# Nanobody replacements against an Edwardsiella hoshinae penicillin-binding protein

The target is a penicillin-binding protein from Edwardsiella hoshinae.

Target sequence: MLMRNRMNELHCARGAFTLNNDLFTILILIEESVMDIKISIADASIAPLSPHQYQAYVAELEARVKEVYPESQVLIVHDCGETTFSASGFRDNDEVRIVLHELQQDVRQNGHWRTQS

Starting nanobody, numbered sequentially along the chain: QVQLQESGGGLVQAGGSLRLSCAASGSIYLINLFGWYRQAPGKEREFVAGIIGNWKTLYADSVKGRFTISRDNDTVYLQMNSLKPEDTAVYYCAASYNYERYGASEMDYWGQGTQVTVSS

Computed backbone of the complex, before any changes:
């Protein structure tokens, strides 16, 4: 089953409103300062995936990142626009982002999740 | 479309525990944030706990250390320990495509709510 286009439309529209709505704006708080990784996957990259494939893809990507950075906290979300990577708390955050980019591409193209339905 | 259905509410004595469940169905893989909110009579709906993406959790200060949010596939849980009379409220499960803001007005889907009553 191919994913519907509804995801891209809803996500992008909400992003457009964030600058003007502060009534209940609550910042996401991290209680412990650790090596943090966030991967925001492009909605377009996941649109052709079945729900089970998406879940398997995320699980495999997290596992691959944890093999390289076992002490990191790895948050994986999706958003409109392009896939992005952020890293904090590492000695060289820029190097980490380069590694993450390579891992994500490898998992997306060659991962075991691709045999899921 | 996402549908959310809460269960597990009830009456409990102060100091007791309850576990709420939220069964989610529909296009839930597109949800970045699941949350629990509560509303006491005459008050505004307030954030209790949230789970973002694959694992990240956050809690309102009033419940931190007592409540635990978790997710198992399509079910989101709220384990509530050391309950106090001020925890009495209708508890709502909610879901959002947004992962940066968790005020009640930012939620895209709501369940019908489940009553939790904590007696002194």
């Amino acid at each position: 089953m191919l994913m519907r286009n509804r995801m891209n439309e809803l996500h992008c529209a909400r992003g457009a409103f964030t600058l003007n709505n502060d009534l209940f704006t609550i910042l996401i708080l991290i209680e412990e300062s650790v090596m943090d990784i966030k991967i925001s996957i492009a909605d377009a990259s996941i649109a052709p995936l079945s729900p089970h494939q998406y879940q398997a893809y995320v699980a495999e990507l997290e596992a691959r990142v944890k093999e390289v950075y076992p002490e990191s906290q790895v948050l994986i979300v999706h958003d409109c626009g392009e896939t992005t990577f952020s890293a904090s708390g590492f000695r060289d955050n820029d190097e980490v982002r380069i590694v993450l980019h390579e891992l994500q591409q490898d998992v997306r193209q060659n991962g075991h999740w691709r045999t899921q339905s | 479309q996402v549908q959310l259905q809460e269960s597990g509410g009830g009456l409990v004595q102060a100091g007791g525990s309850l576990r709420l469940s939220c069964a989610a169905s529909g296009s839930i893989y597109l949800i970045n944030l699941f949350g629990w909110y509560r509303q006491a009579p005459g008050k505004e709906r307030e954030f209790v706990a949230g789970i973002i993406g694959n694992w990240k959790t956050l809690y309102a200060d009033s419940v931190k250390g007592r409540f635990t949010i978790s997710r198992d596939n399509d079910t989101v849980y709220l384990q509530m320990n050391s309950l106090k009379p001020e925890d009495t409220a209708v508890y709502y499960c909610a879901a959002s495509y947004n992962y940066e803001r968790y005020g009640a007005s930012e939620m895209d889907y709501w369940g019908q709510g489940t009553q939790v009553t904590v007696s002194s």

All structures and binding outcomes here are computed predictions, not measurements.

## CDR3 and CDR1 around target R14, P51 and H78

Round 1 makes the replacement S96Y in CDR3, where serine hydrogen-bonds to target R14. The variant is a far poorer predicted binder than the starting design, which remains the template, the running best on which each round builds. No reliable pose emerges. An aromatic ring may be too bulky for the serine's space.

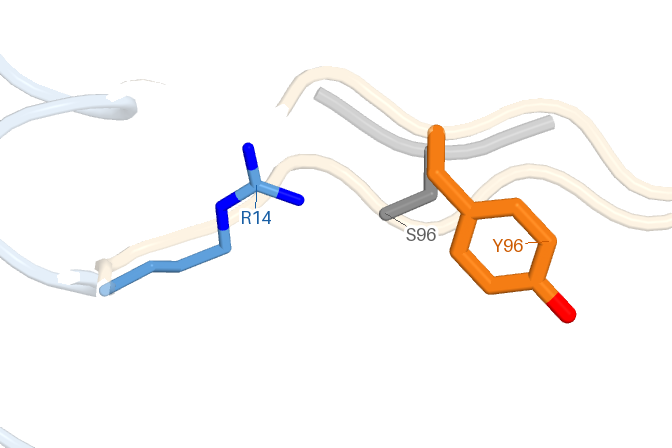
S96Y beside target R14, overlaid on the template's pose, with the old side chain gray, the new one orange and target residues blue. The close-ups each come from a single predicted structure, whose polar contacts are dashed; the description keeps to bonds found in a majority of the models.

Round 2 pairs L30N with Y102V. In CDR1, L30 rests against target M7 and H78, and its backbone hydrogen-bonds to that histidine; in CDR3, Y102 covers target I26 and I28. The pair is inferior by the score, and its placement is uncertain. Both replacements reduce nonpolar surface, a plausible cost that cannot be assigned to either alone.

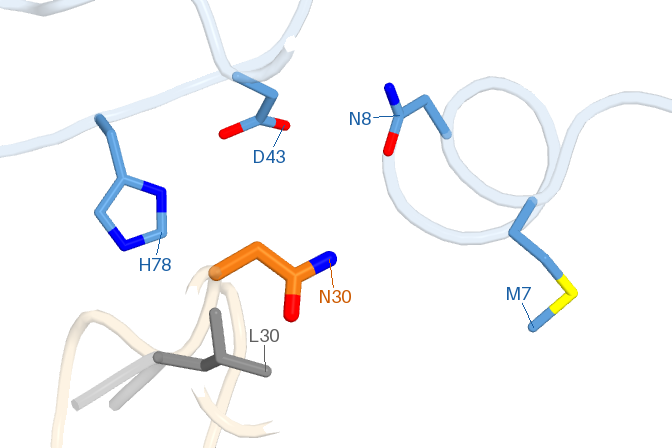
L30N with target M7, N8, D43 and H78.

Round 3 tries Y29R, replacing a CDR1 ring that lies against target P51. This is predicted to destabilize the complex. The new contacts are unresolved, but a flexible, charged arginine probably matches proline's nonpolar ring less well than a flat aromatic face does.

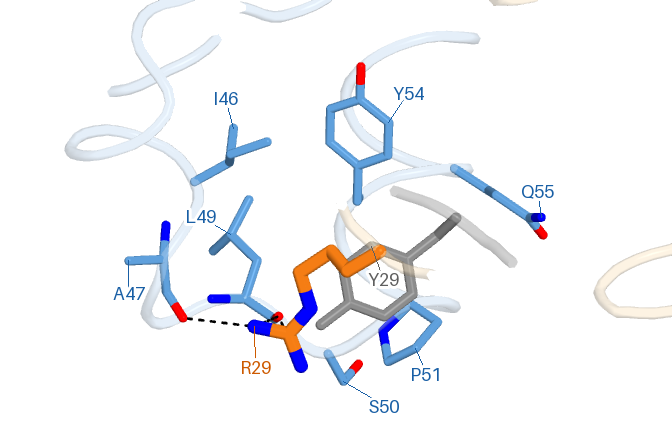
Y29R near target P51, Y54 and Q55.

Round 4 combines N32E and L33A in CDR1. N32 sits against target V77 and H78 and hydrogen-bonds to the latter's backbone, while L33 has no consistent target contact. By the model, the variant is much less likely to bind, and no dependable pose results. Glutamate lacks asparagine's hydrogen-bond donor, and alanine might weaken the loop's internal support.

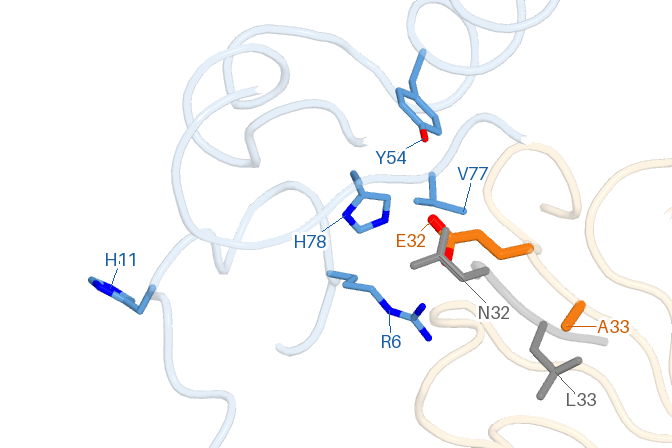
N32E and L33A with target Y54, V77 and H78.

Round 5 tests S96G, removing the hydroxyl that bonds to target R14. The result is a poorer predicted binder. Glycine makes no lasting target contact, although binder R101 now reaches target F17. With both a larger and a smaller residue faring worse, position 96 seems to suit a small polar side chain.

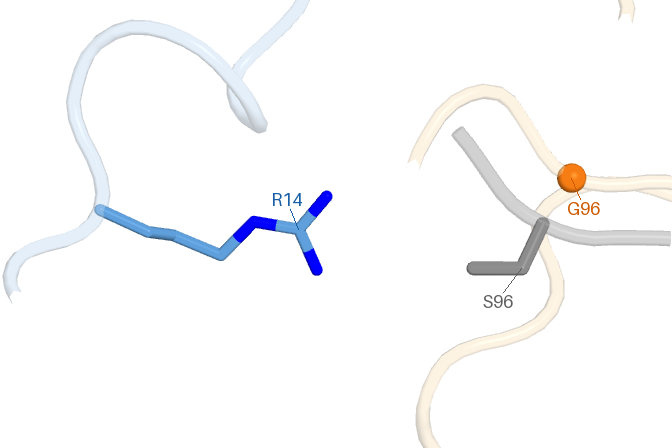
S96G beside target R14.

## CDR3 and CDR2 around target V77 and I28

Round 6 changes two CDR3 tyrosines through Y97I and Y99E. Y97 leans on target R14 and bonds to it through the binder backbone; Y99 contacts target K38, V77 and D79, hydrogen-bonding to the last. The variant is inferior by the score and cannot be placed with confidence. Lost ring packing or repulsion between glutamate and target D79 could be responsible.

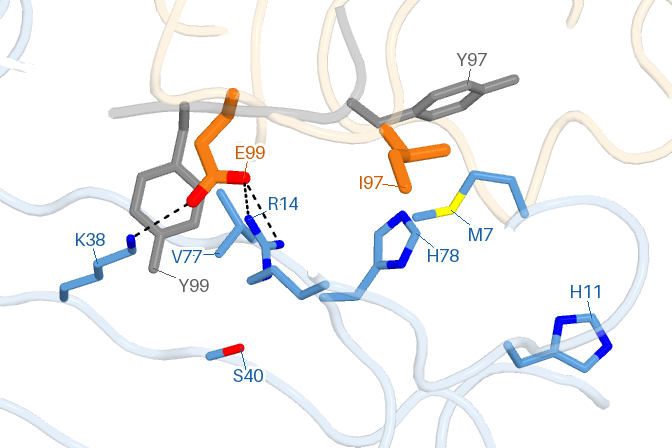
Y97I and Y99E with target R14, K38, V77 and H78.

Round 7 couples Y99V, at the same ring beside target K38, V77 and D79, with E106L, at a CDR3 position without a steady target partner. Together they are predicted to destabilize the complex. The pose is uncertain, but valine has neither tyrosine's reach nor its hydroxyl. A contribution from E106L cannot be excluded.

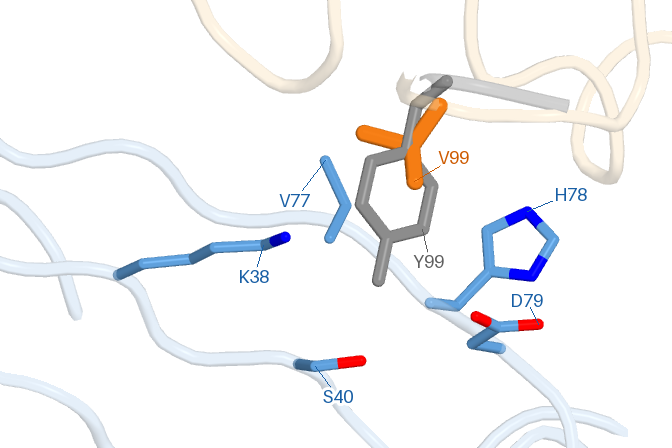
Y99V among target K38, S40, V77, H78 and D79.

Round 8 introduces G53L and Y102L. G53 in CDR2 only grazes target L75, I76 and V77, while Y102 lies on target I26 and I28. The model finds this variant less likely to bind and settles on no clear pose. Leucine at 53 might crowd the target strand or strain the loop, though the two replacements are not separated here.

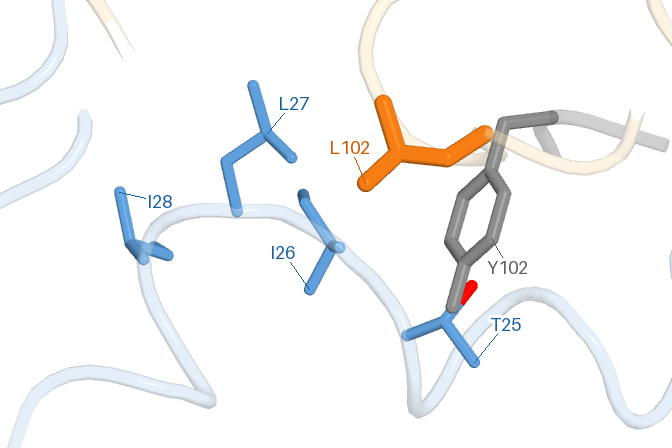
Y102L along target T25, I26, L27 and I28.

Round 9 brings together Y29L, at the contact with target P51, and L58W, where a CDR2 leucine meets target I28. The combination is far inferior by the score, with no trustworthy pose. Both new side chains are hydrophobic, so shape may be the difficulty: one site loses a ring and the other gains a large one.

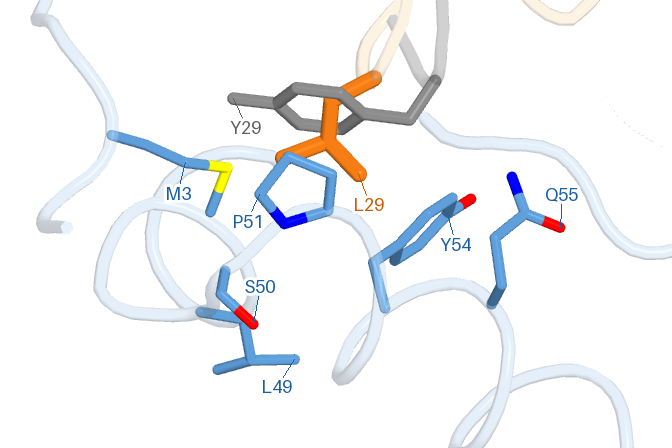
Y29L overlaid on the template's pose, near target P51, Y54 and Q55.

## Hydrogen bonds to target R14 and the V74–H78 strand

Round 10 makes Y97D alone, replacing the tyrosine that meets target R14 through packing and a backbone hydrogen bond. The variant is about equally likely to bind, by the model, and the template stays. The pose shifts, aspartate only brushes target R14, and the binder loses both its D108 salt bridge to that arginine and its Y102 contact with target I26. These losses do not explain the even result.

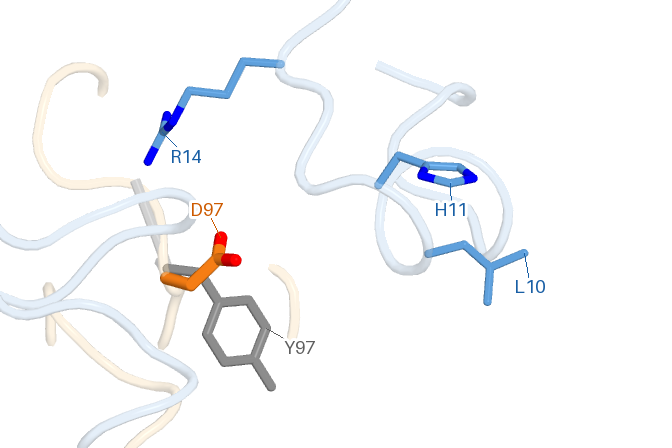
Y97D with target L10, H11 and R14.

Round 11 joins N32I with Y97E, altering the binder residues that bond to target H78 and R14, respectively. This is predicted to destabilize the complex greatly, and no reliable contacts can be read. Since position 97 tolerates aspartate, suspicion falls more on isoleucine, whose side chain cannot hydrogen-bond, but neither replacement is isolated.

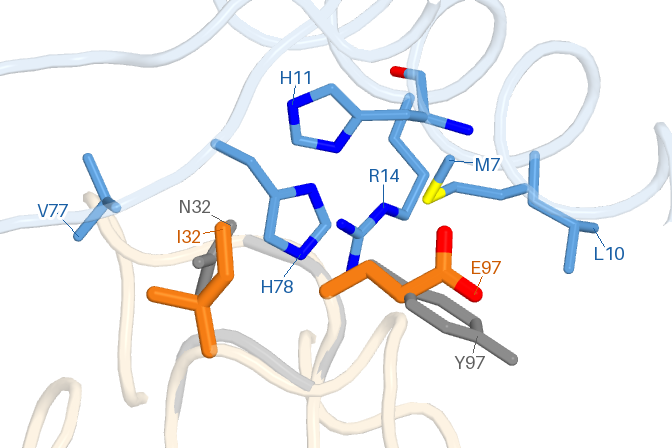
N32I and Y97E overlaid on the template's pose, with target R14, V77 and H78.

Round 12 tests N54H with S96G. N54 in CDR2 hydrogen-bonds to target E62 and to the backbone of target V74 and I76; S96 bonds to target R14. The variant is a much poorer predicted binder, without a well-defined pose. The drop exceeds that of S96G alone, suggesting that histidine fits poorly into the compact amide's bonding network.

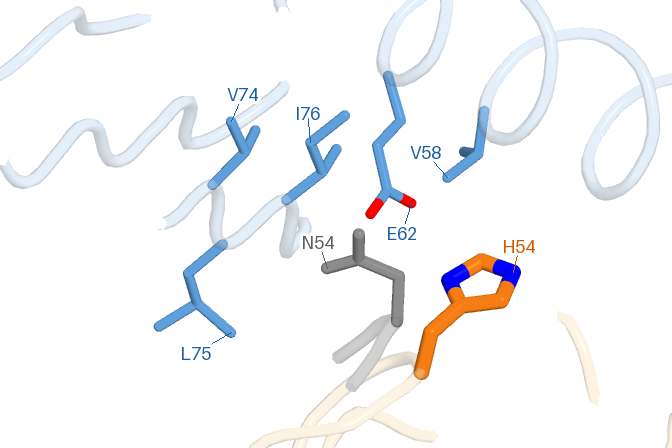
N54H among target V58, E62, V74, L75 and I76.

Round 13 takes N32E by itself, again replacing the amide beside target V77 and H78. By the score it is far inferior, so L33A is not needed for a loss like that of round 4. No convincing pose forms. A longer, charged side chain probably fits badly so close to the target backbone.

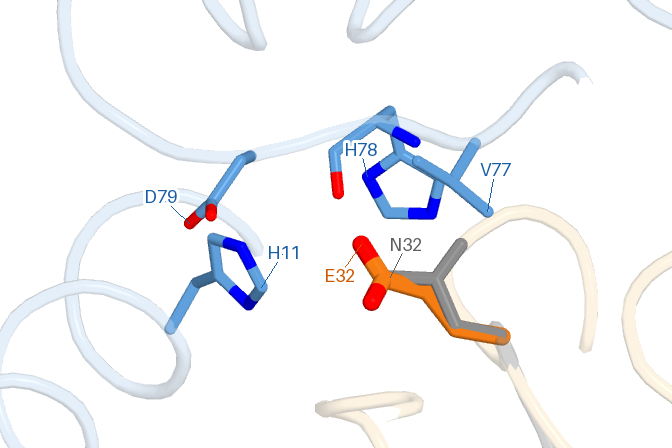
N32E overlaid on the template's pose, with target H11, V77, H78 and D79.

## CDR3 at the target F17–I26 loop, and CDR1 near target Y54

Round 14 applies N98Y and Y102L in CDR3. N98 makes only glancing contact with target R14, and Y102 rests on target I26 and I28. The variant is a better predicted binder, and both replacements enter the template. Binder Y98 and R101 now lie against target F17, while L102 meets target F24. Nonpolar contact with these phenylalanines plausibly helps, although the credit belongs to the pair.

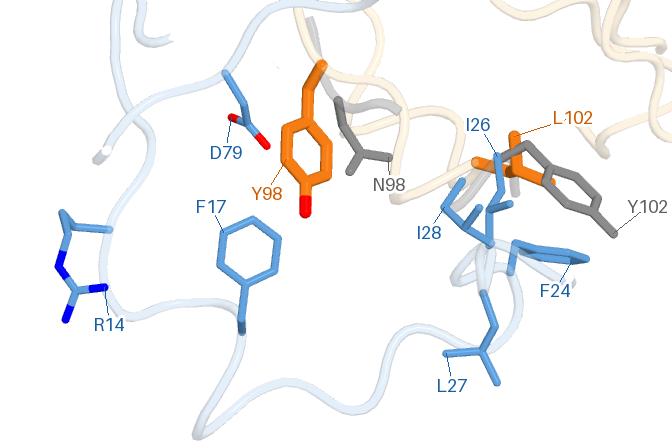
N98Y and Y102L with target R14, F17, F24, I26 and I28.

Round 15 puts N32H into this template, where asparagine still touches target V77 and bonds to the backbone of target H78. Binding becomes less likely, by the model. Histidine keeps those contacts and adds hydrogen bonds to target Y54 and H78. Binder Y97 gains a bond to target H78, and Y98 to target H11 and D43, while binder W55 loses its packing against target V74. The contacts do not readily explain the decline, unless the larger ring disturbs the fit along the strand.

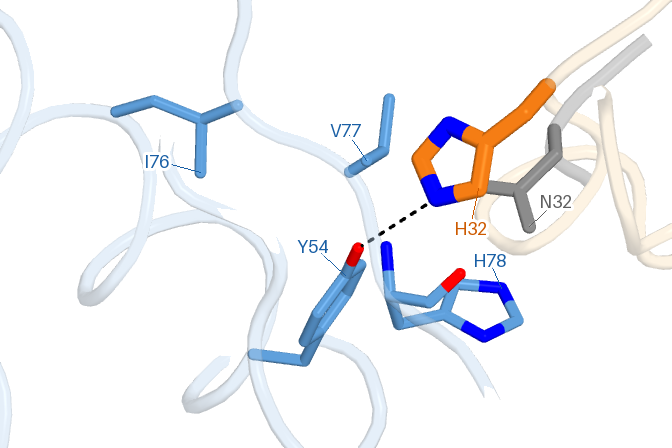
N32H beside target Y54, I76, V77 and H78.

Round 16 combines Y97H and E100F. In the current template, Y97 lies against target E9 and H11, and E100 sits near the similarly charged target D79. The pair is predicted to destabilize the complex. In a shifted pose, H97 only skims target D43, H78 and D79, and F100 hardly reaches target F24, though binder Y29 gains a backbone bond to target H78. Looser packing may outweigh any relief of charge repulsion.

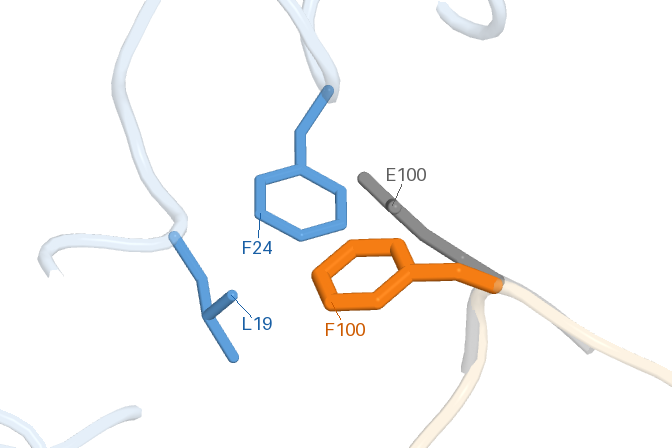
E100F near target L19 and F24, with the template laid onto the new pose.

Round 17 tries Y29F, removing just the hydroxyl from a tyrosine that now hydrogen-bonds to target R6 and contacts target P51, Y54 and Q55. This gives a far poorer predicted binder. Phenylalanine lies against target I46 and Y54, with a backbone bond to target H78, and binder R101 leaves target F17. The hydroxyl probably helps position the ring; taken with Y29R, this suggests that the site needs both features.

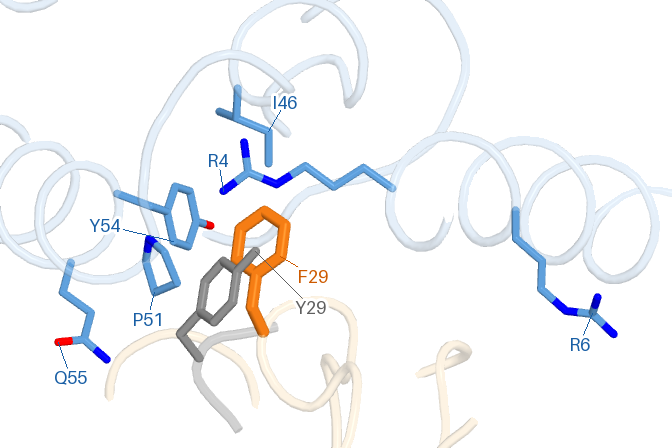
Y29F among target R6, I46, P51, Y54 and Q55.

Round 18 makes R101N in CDR3, where arginine lies against target F17 and D22 and bonds to the phenylalanine's backbone. The variant is far superior by the score and becomes the template. The pose shifts, leaving asparagine in faint contact with target F24 and T25. Binder Y97 gains a backbone bond to target H78, while Y98 bonds to the backbone of target H11 and touches target C12. The shorter, neutral side chain may let CDR3 settle better, since similar new bonds do not suffice in round 15.

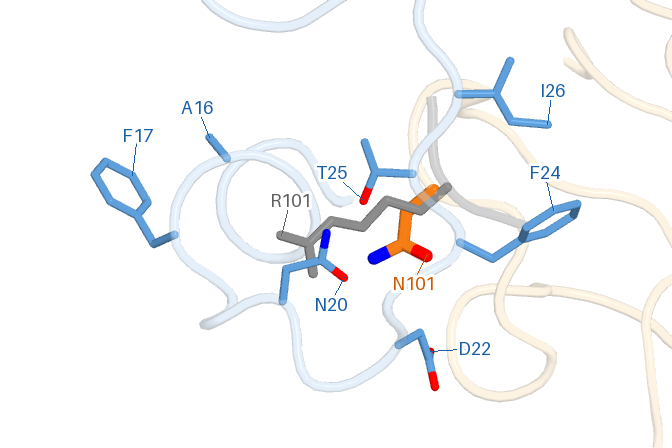
R101N with target F17, D22, F24 and T25.

## The whole interface

The best design carries N98Y, R101N and Y102L. It is a far better predicted binder than the start, with a confidently modelled interface.

Final sequence: QVQLQESGGGLVQAGGSLRLSCAASGSIYLINLFGWYRQAPGKEREFVAGIIGNWKTLYADSVKGRFTISRDNDTVYLQMNSLKPEDTAVYYCAASYYYENLGASEMDYWGQGTQVTVSS

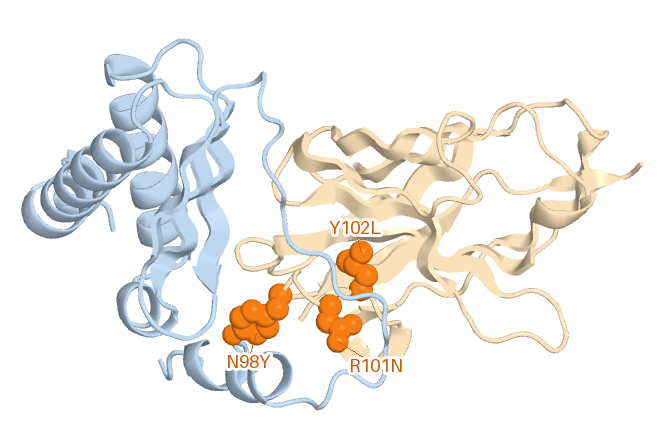
The final complex, with the target pale blue, the binder pale orange and the side chains changed by N98Y, R101N and Y102L as orange spheres.

The predictions favor a binder that grips the target's Q73–D79 strand. Binder N32 supplies a compact amide bonded to target H78, which the backbones of binder L30 and Y97 also engage. Hydrophobic I52 and W55 in CDR2 cover the strand's other end, and keeping N54 appears prudent. Binder position 29 favors tyrosine, with its ring against the target's P51–Q55 helix and a hydrogen bond to target R6.

In CDR3, the favored combination keeps serine at 96 and has tyrosines at 97 to 99: the first meets target E9 and H11, the second spans target L10–C12, D43, H78 and D79, and the third reaches target I28, K38 and V77. Asparagine is preferred to arginine at 101. Binder L102, L58 and framework F47 offer nonpolar surface to the target's F24 and I26 patch, while the backbones of binder E100 and L102 pair with that loop.

The predictions argue against glutamate or histidine at binder position 32, arginine or phenylalanine at 29, and tyrosine or glycine at 96. Warnings against shrinking binder Y99 or enlarging G53 and L58 rest only on paired replacements. Added hydrogen bonds alone do not ensure a better predicted binder, so each replacement is best judged by how the whole interface fits afterward.